Peptide deformylase, the bacterial enzyme that removes the formyl group from newly made proteins, posed a problem of mixed chemistry. At the site studied here, nonpolar side chains lay among charged residues and loops with exposed backbone, so a binder had to cover greasy patches while satisfying the polar groups beside them.

Target sequence: MKVLTTPHPFLRHTAKPINQLTTKTIREALQMIDTLKQARDPEGVGLAATQVGLDKRIFILLKPDKQATIYINPQIITTSKLTTSQKYPQDQDRPLEGCLSIPRIWGFVDRPYRIKARYQTFNSDQSNPTLTTVTKTLEGFRAIAFQHETDHLNGILFTDHILKQNGTILKETPSGLQPIKPELLLS

Starting minibinder, 63 residues: GIMDFEELEGLRFSEIVALARTTTSEEQRRILLRVLYSFAVMFGQPPRDDPELMRAIEEEARR

In silico complex, binder last:
Amino acid sequence: MKVLTTPHPFLRHTAKPINQLTTKTIREALQMIDTLKQARDPEGVGLAATQVGLDKRIFILLKPDKQATIYINPQIITTSKLTTSQKYPQDQDRPLEGCLSIPRIWGFVDRPYRIKARYQTFNSDQSNPTLTTVTKTLEGFRAIAFQHETDHLNGILFTDHILKQNGTILKETPSGLQPIKPELLLS
Amino acid sequence: GIMDFEELEGLRFSEIVALARTTTSEEQRRILLRVLYSFAVMFGQPPRDDPELMRAIEEEARR
């Protein structure tokens, strides 16, 4: 699949819930996994369906061992008052956010540090997979990733949060990450 | 015991780096290196000031 980049209008779509796990939906999820694993310059570990032009509430995260987790109809049930800027007071420990759809752009986003998440998933190794529901408390990097990918399904880019928070947009250059004026950002 | 990916993702980057430098377990070190690679890709946090650790991360990612 082709990864869409800003300012492609489909990145602003609100994806539709999946009510039934169809053969087509399973195939699309597998194609998303392959697309994410093949991504180079930049590489990625997360991909939402709207980033590949699919109007379905699906995202993929890769574990460090390259195994994929499929997230369907993700919901954030509760959020902590404790934020990532409070939990990570030093920038060296604070995750920068970036995504395949806004190449070479990074920034700190202040988010709830902990969330109660609910989502559906299936095991793609099964010959006739069915949806199972998971409710789980996530914190730190996993909470950030879940919120980032869920935002994509609502047409929200991480840079939207940075601008709303009056934060700094950083661009990759040969000399490292450099601040840019918000006007130069494609959204 | 051996910390898994989920437990390590609850730590600060500096804590994960410190564990990768100090662990004597080969199994634990491989897990730590894979987590550090994933974080470099996802969160822009490579240990750029440590060329030996950077090489180890890159080697583990190719396996």

All structures and effects on binding came from a predictive model and were not measured. A script chose the mutations, and each trial was built on and compared with the incumbent, the best design up to that point. Residues belong to the binder unless labelled as the target's.

## Trial 1

The predicted annotation for p.Gly10Thr/p.Tyr37His/p.Ser38Gln was affinity-enhancing, and the variant became the incumbent. On helix 3, Ser38 had only rested against target Pro64. The longer Gln38 also reached target Val45 and Phe141 and hydrogen-bonded to the backbone of target Leu62 and Lys63. Thr10 in helix 1 met target Glu139, while His37 lost the tyrosine's hydrogen bond to target Glu43. Glutamine's reach plausibly helped, although its contribution was not isolated.

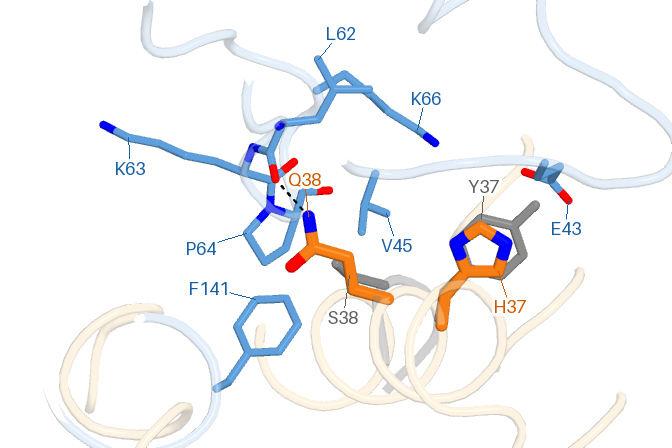
Mutations p.Ser38Gln/p.Tyr37His, with old side chains gray, new ones orange, and target residues including Glu43, Leu62, Lys63 and Pro64 blue. Throughout, dashed lines are the polar contacts of just the one model drawn; a bond that most other predictions lack is treated as absent in the text.

## Trial 2

Our model estimated that p.Ala40Leu/p.Val41Ile left binding about the same, so the incumbent stayed. Both changes enlarged helix 3 side chains without finding new partners: Leu40 still only grazed target Trp106, and Ile41 covered target Glu43, Gly44 and Val45 as valine had.

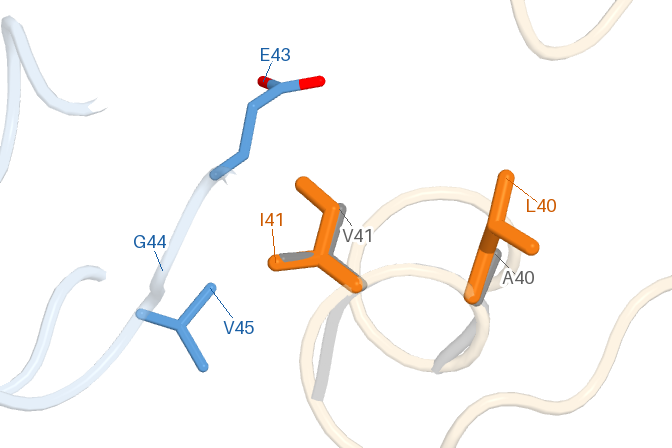
Mutations p.Ala40Leu/p.Val41Ile beside target Glu43, Gly44 and Val45.

## Trial 3

Predicted binding for p.Gln38Asp/p.Met42Phe seemed weaker than for the incumbent, and the pair was dropped. Asp38 lost the hydrogen bonds to the backbone of target Leu62 and Lys63, probably because aspartate is shorter and lacks an amide donor. One helical turn along, Phe42 merely retained methionine's partners, target Val45, Phe141 and Ala145.

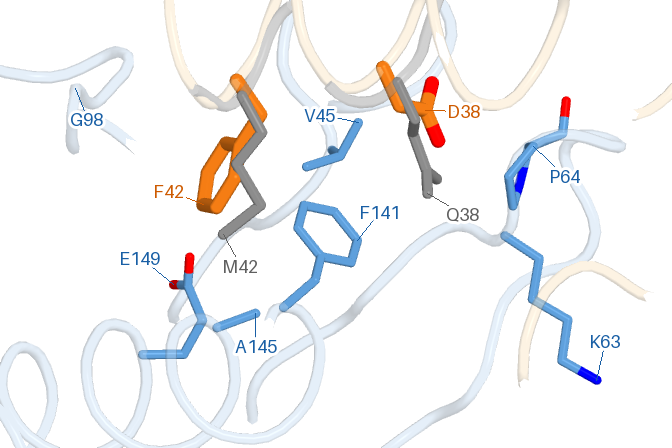
Mutations p.Gln38Asp/p.Met42Phe with target Val45, Lys63, Pro64, Phe141 and Ala145.

## Trial 4

Basically, p.Phe39Tyr/p.Gly44Asn pushed predicted binding upward, and both mutations were carried forward. In the loop after helix 3, Asn44 settled against target Trp106, which glycine had hardly reached. Tyr39 stayed against target Phe141. Elsewhere, Gln38 gained a hydrogen bond to target Arg142 as Glu6 lost its salt bridge there. The added loop contact may have accounted for the gain.

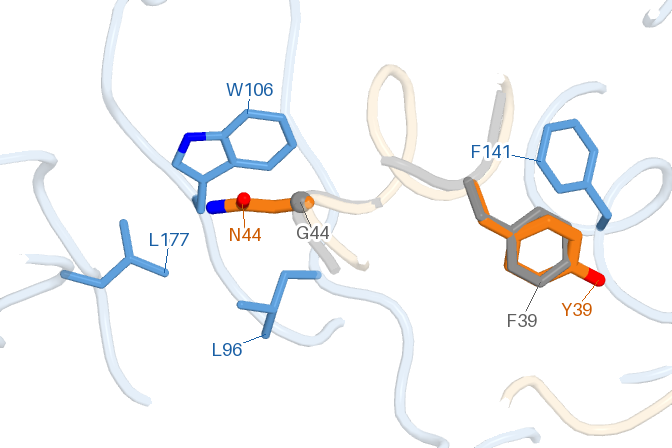
Mutations p.Phe39Tyr/p.Gly44Asn with target Leu96, Trp106, Phe141 and Leu177.

## Trial 5

The modelled interface for p.Arg12Lys/p.Leu19Met/p.Arg34Leu/p.Tyr39Phe rated better than the incumbent's, and all four were kept. Loop residue Lys12 still lay against target Tyr88 and Asp93. It gave up arginine's hydrogen bond to the backbone of target Lys87 but also escaped that residue's positive charge, perhaps easing repulsion. Leu34 and Phe39 maintained contact with target Pro64 and Phe141, respectively, while position 19 had no stable partner before or after.

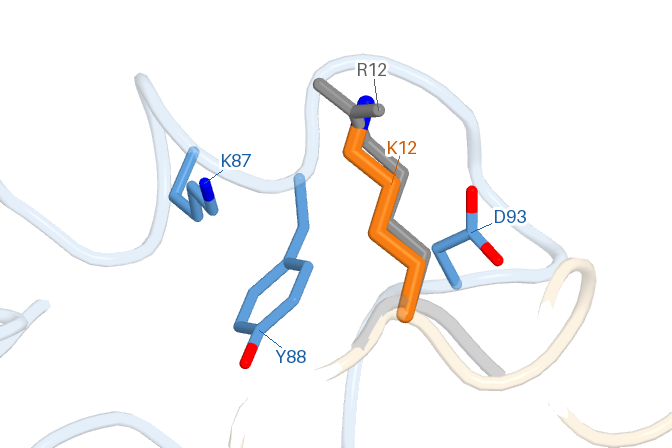
Mutation p.Arg12Lys beside target Lys87, Tyr88 and Asp93.

## Trial 6

With p.Gln38Val/p.Val41Arg, recognition of the target was predicted to deteriorate sharply, and the incumbent stood. Nonpolar Val38 could not replace glutamine's hydrogen bonds to target Leu62, Lys63 and Arg142. Arg41 formed a salt bridge with target Glu43 but abandoned target Gly44 and Val45. The new charge pair apparently could not cover these losses.

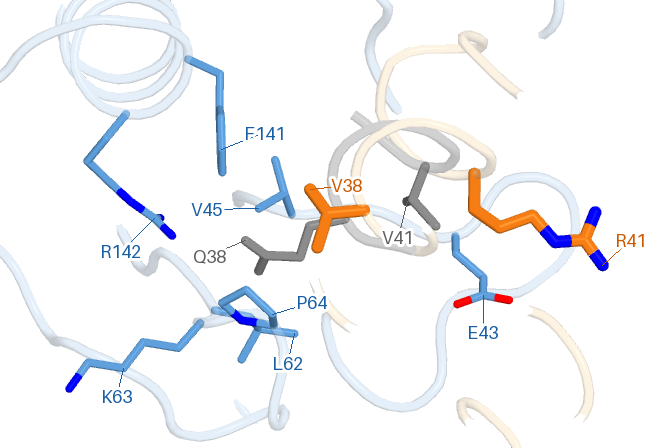
Mutations p.Gln38Val/p.Val41Arg with target Glu43, Val45, Leu62, Lys63 and Arg142.

## Trial 7

The computed annotation for p.Ile31Arg/p.Pro46Val was affinity-enhancing, and this variant took over as incumbent. Neither position 31 in helix 3 nor position 46 in the following loop held a lasting target contact, before or after. Glu9 newly touched target Pro64, but the contacts did not readily explain the improvement.

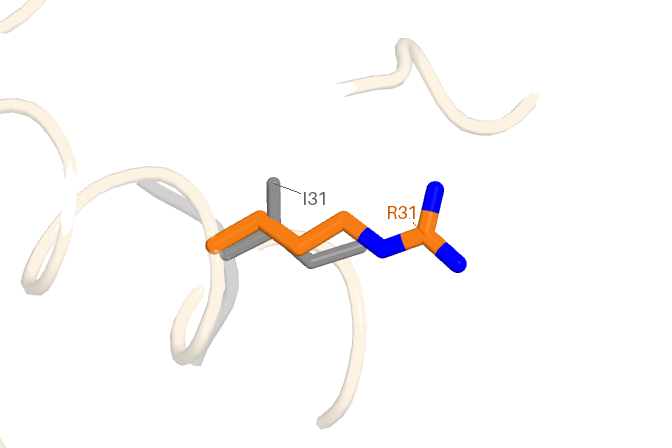
Mutation p.Ile31Arg, with no target residue near enough to draw.

## Trial 8

Our model estimated that p.Glu6Leu/p.Lys12Phe/p.Leu34Ile/p.Phe39Trp greatly diminished binding, and the set was discarded. Leu6 forfeited glutamate's salt bridge to target Lys136, and neighbouring Glu9 lost its backbone hydrogen bond with target Phe141. The other three mutated positions kept their partners, which suggested that a loosened helix 1 was part of the cost.

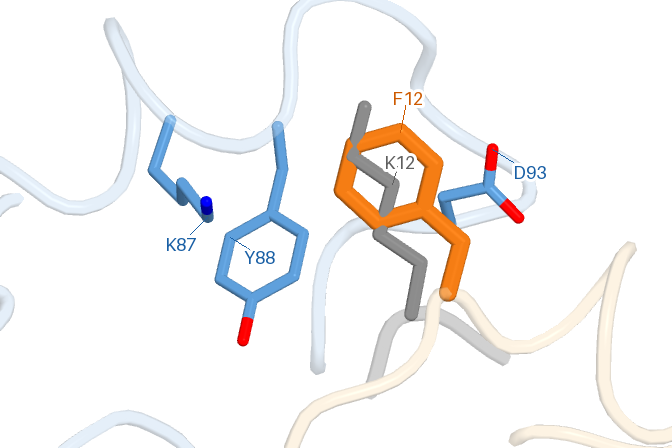
Mutation p.Lys12Phe beside target Lys87, Tyr88 and Asp93.

## Trial 9

Computed binding for p.Glu9Phe/p.Phe13Leu/p.Ser14Asp/p.Phe39Glu seemed far weaker than for the incumbent, which remained in place. Phe9 lost the salt bridge to target Arg142 and the backbone bond to target Phe141. In helix 2, Leu13 lost a faint contact and Asp14 lost serine's hydrogen bonds to target Asp93, possibly through repulsion between the carboxylates. Glu39 set a charge against the ring of target Phe141, probably another penalty.

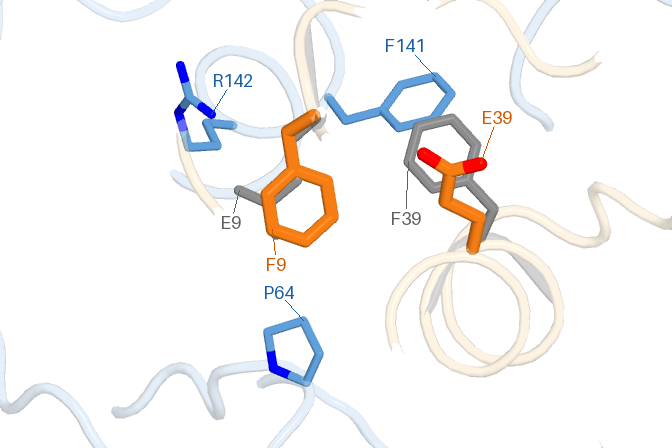
Mutations p.Glu9Phe/p.Phe39Glu with target Pro64, Phe141 and Arg142.

## Trial 10

In short, p.Phe5Ile/p.Gln45Leu pushed modelled binding downward and was not retained. In helix 1, Ile5 kept target Pro64 but no longer reached target Asp65. Loop residue Leu45 traded hydrogen bonds to the backbone of target Gln92 and Asp93 for nonpolar contact with target Pro95 and Phe141, perhaps a poor exchange.

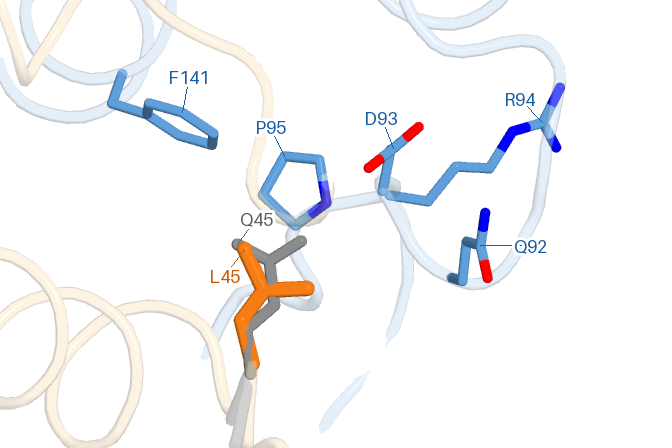
Mutation p.Gln45Leu with target Gln92, Asp93, Pro95 and Phe141.

## Trial 11

The predicted interface for p.Phe5Arg/p.Leu34Met/p.Phe43Tyr/p.Asn44Leu rated far worse than the incumbent's, and the variant was rejected. Arg5 added a salt bridge to target Asp65, Tyr43 bonded to the backbone of target Phe141 and Ala145, and Leu44 spread onto target Leu96 and Leu177. Met34 stayed on target Pro64. However, the binder shifted, and Glu9 and Thr10 lost their backbone hydrogen bonds to the target. That disruption may have outweighed the local gains.

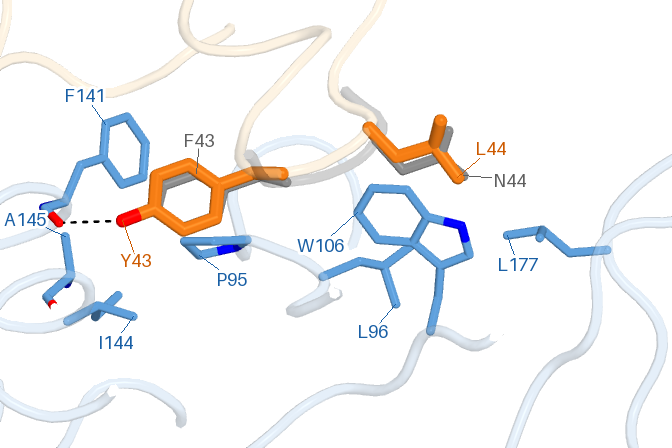
Mutations p.Phe43Tyr/p.Asn44Leu with target Leu96, Trp106, Phe141, Ala145 and Leu177.

## Trial 12

With p.Phe13Ile/p.Val35Asp, recognition was expected to deteriorate greatly, so neither was adopted. Ile13 met target Asp93 more fully than phenylalanine had, but Asp35 in helix 3 nearly lost valine's contact with target Pro64. Glu9 also disengaged from target Pro64 and Phe141. A carboxylate probably suited this nonpolar patch poorly.

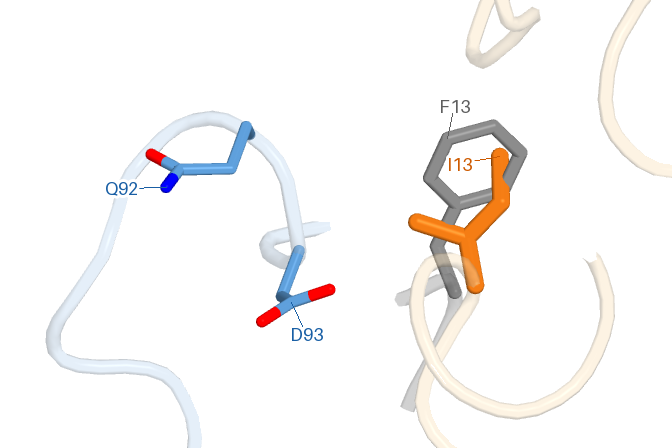
Mutation p.Phe13Ile beside target Gln92 and Asp93.

## Trial 13

The predicted annotation for p.Glu9Gln/p.Ser14Asn/p.Val35Trp was strongly affinity-reducing, leaving the incumbent unchanged. Neutral Gln9 touched target Arg142 without a salt bridge and lost target Pro64 and Phe141. Asn14 kept a side-chain hydrogen bond to target Asp93 but lost the backbone one. Trp35 extended from target Pro64 to Phe141, where its bulk may have crowded position 9.

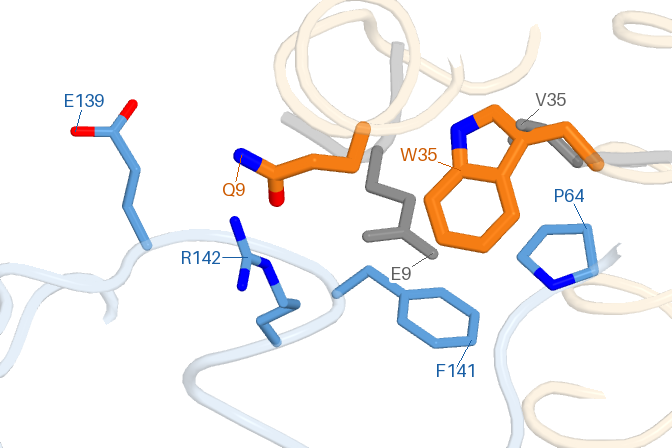
Mutations p.Glu9Gln/p.Val35Trp with target Pro64, Glu139, Phe141 and Arg142.

## Trial 14

Our model estimated that p.Glu9Asp/p.Phe13Lys/p.Leu34Ala/p.Val35Phe severely diminished binding, and none was kept. Asp9 preserved the charge and the backbone bond to target Phe141, yet lost the salt bridge to target Arg142, suggesting that length mattered too. Phe35 added contact with target Phe141, as tryptophan had. Ala34 still met target Pro64, and Lys13 only brushed the target.

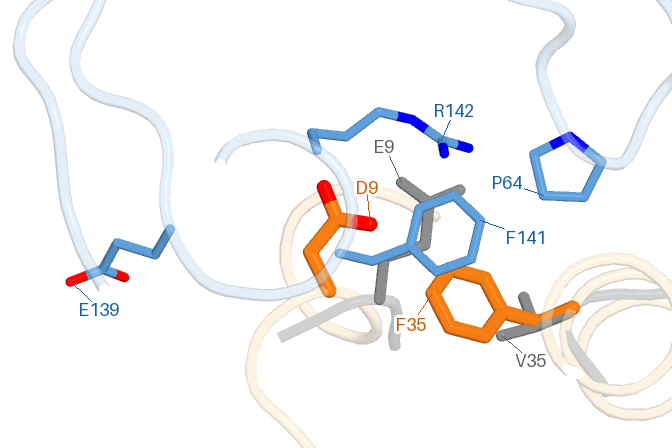
Mutations p.Glu9Asp/p.Val35Phe with target Pro64, Glu139, Phe141 and Arg142.

## Trial 15

Modelled binding for p.Val41Asn/p.Asn44Ile seemed much weaker than for the incumbent, and the pair was set aside. Asn41 bonded to the backbone of target Glu43 but left target Gly44 and Val45. Ile44 reached beyond target Trp106 to target Leu96, Glu172 and Leu177. Meanwhile Glu9, Gln38 and Phe43 each lost a hydrogen bond to the target backbone, which plausibly cost more than the extra coverage returned.

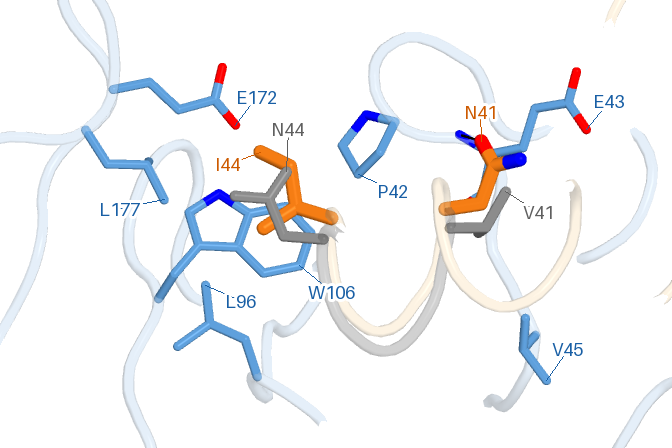
Mutations p.Val41Asn/p.Asn44Ile with target Glu43, Val45, Leu96, Trp106 and Leu177.

## Trial 16

Basically, p.Leu34Met/p.Phe43Arg/p.Gln45Arg pushed predicted binding steeply downward, and the incumbent held. Phe43 had nestled among target Pro95, Phe141 and Ile144, with a backbone bond to target Leu96. Arg43 surrendered all this for target Trp106 and a salt bridge to target Glu172, presumably because its charge did not suit the nonpolar pocket. Arg45 bonded to the backbone of target Asp91 instead of target Gln92 and Asp93, and Met34 added target Asp65.

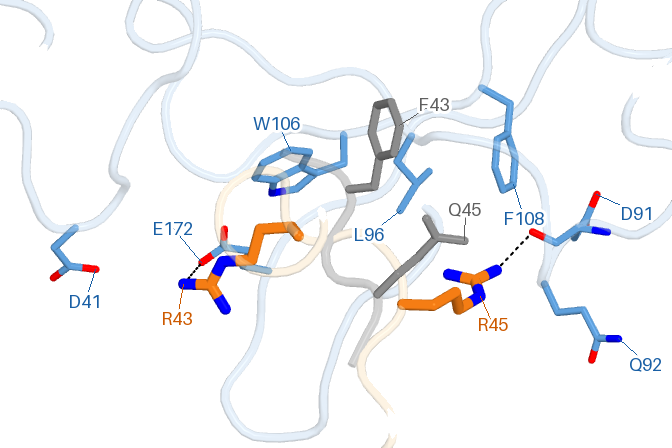
Mutations p.Phe43Arg/p.Gln45Arg, with the old binder superposed on the new pose, near target Asp91, Gln92, Trp106 and Glu172.

## Trial 17

The computed interface for p.Glu9Phe/p.Thr10Met rated worse than the incumbent's, and both were dropped. Phe9 lay against target Pro64 and Phe141 but lacked glutamate's salt bridge and backbone bond. Met10 kept target Glu139 while losing threonine's backbone hydrogen bond to target Tyr113. Glu6 switched from target Lys136 to Arg142, apparently without making up the difference.

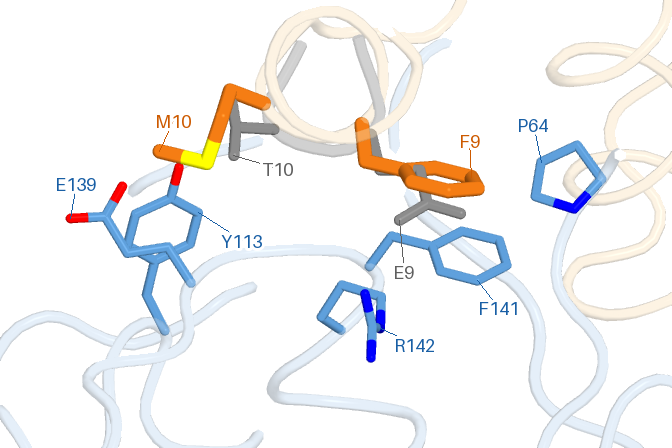
Mutations p.Glu9Phe/p.Thr10Met with target Pro64, Tyr113, Glu139, Phe141 and Arg142.

## Trial 18

With p.Thr10Gly/p.Phe39Tyr/p.Asn44Gly, recognition was predicted to deteriorate, and the incumbent was retained. Gly10 kept the backbone bond to target Tyr113 but lost target Glu139, and Gly44 scarcely reached target Trp106. Tyr39 remained on target Phe141. The two missing side chains offered the simplest explanation, consistent with trials 1 and 4.

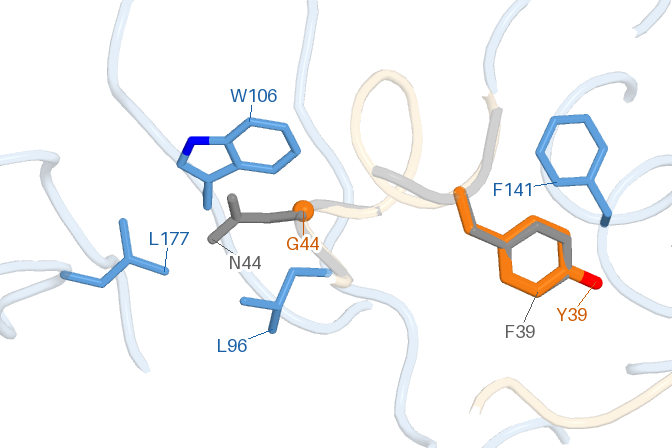
Mutations p.Phe39Tyr/p.Asn44Gly with target Leu96, Trp106, Phe141 and Leu177.

## What the predictions favored

The best design was the one from trial 7. It combined the surviving mutations of trials 1, 4, 5 and 7, rated far above the start, and had a confidently predicted interface.

Final sequence: GIMDFEELETLKFSEIVAMARTTTSEEQRRRLLLVLHQFAVMFNQVPRDDPELMRAIEEEARR

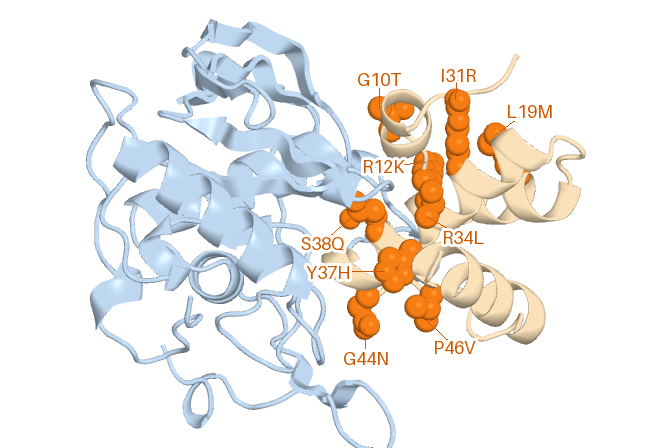
The final complex, with the target pale blue, the binder pale orange and side chains that differ from the start as orange spheres.

Because every trial changed several residues, preferences at single positions remained inferences. The predictions favored a largely nonpolar face on helix 3: Leu34 and Val35 on target Pro64, Phe39 on target Phe141, Val41 and Met42 around target Val45, and Phe43 among target Pro95, Phe141 and Ile144. Position 41 also tolerated isoleucine. Within that face, position 38 favored glutamine, whose amide could reach the target backbone.

Around this core, the favored contacts were mostly polar. Glu9 had both the charge and the length to pair with target Arg142, Glu6 paired with target Lys136, and Ser14 and Gln45 hydrogen-bonded to target Asp93. The modest side chains of Thr10 and Asn44 covered target Glu139 and Trp106, while Lys12 stayed clear of target Lys87.

The predictions disfavored variants with a charge at position 35, 39, 41 or 43, a large aromatic at 35, or a replacement for Glu9, Ser14 or Gln38. They also disfavored variants that gained nonpolar contact at 44 or 45 while losing backbone hydrogen bonds elsewhere. The favored binder covered the greasy patches with those surrounding bonds intact.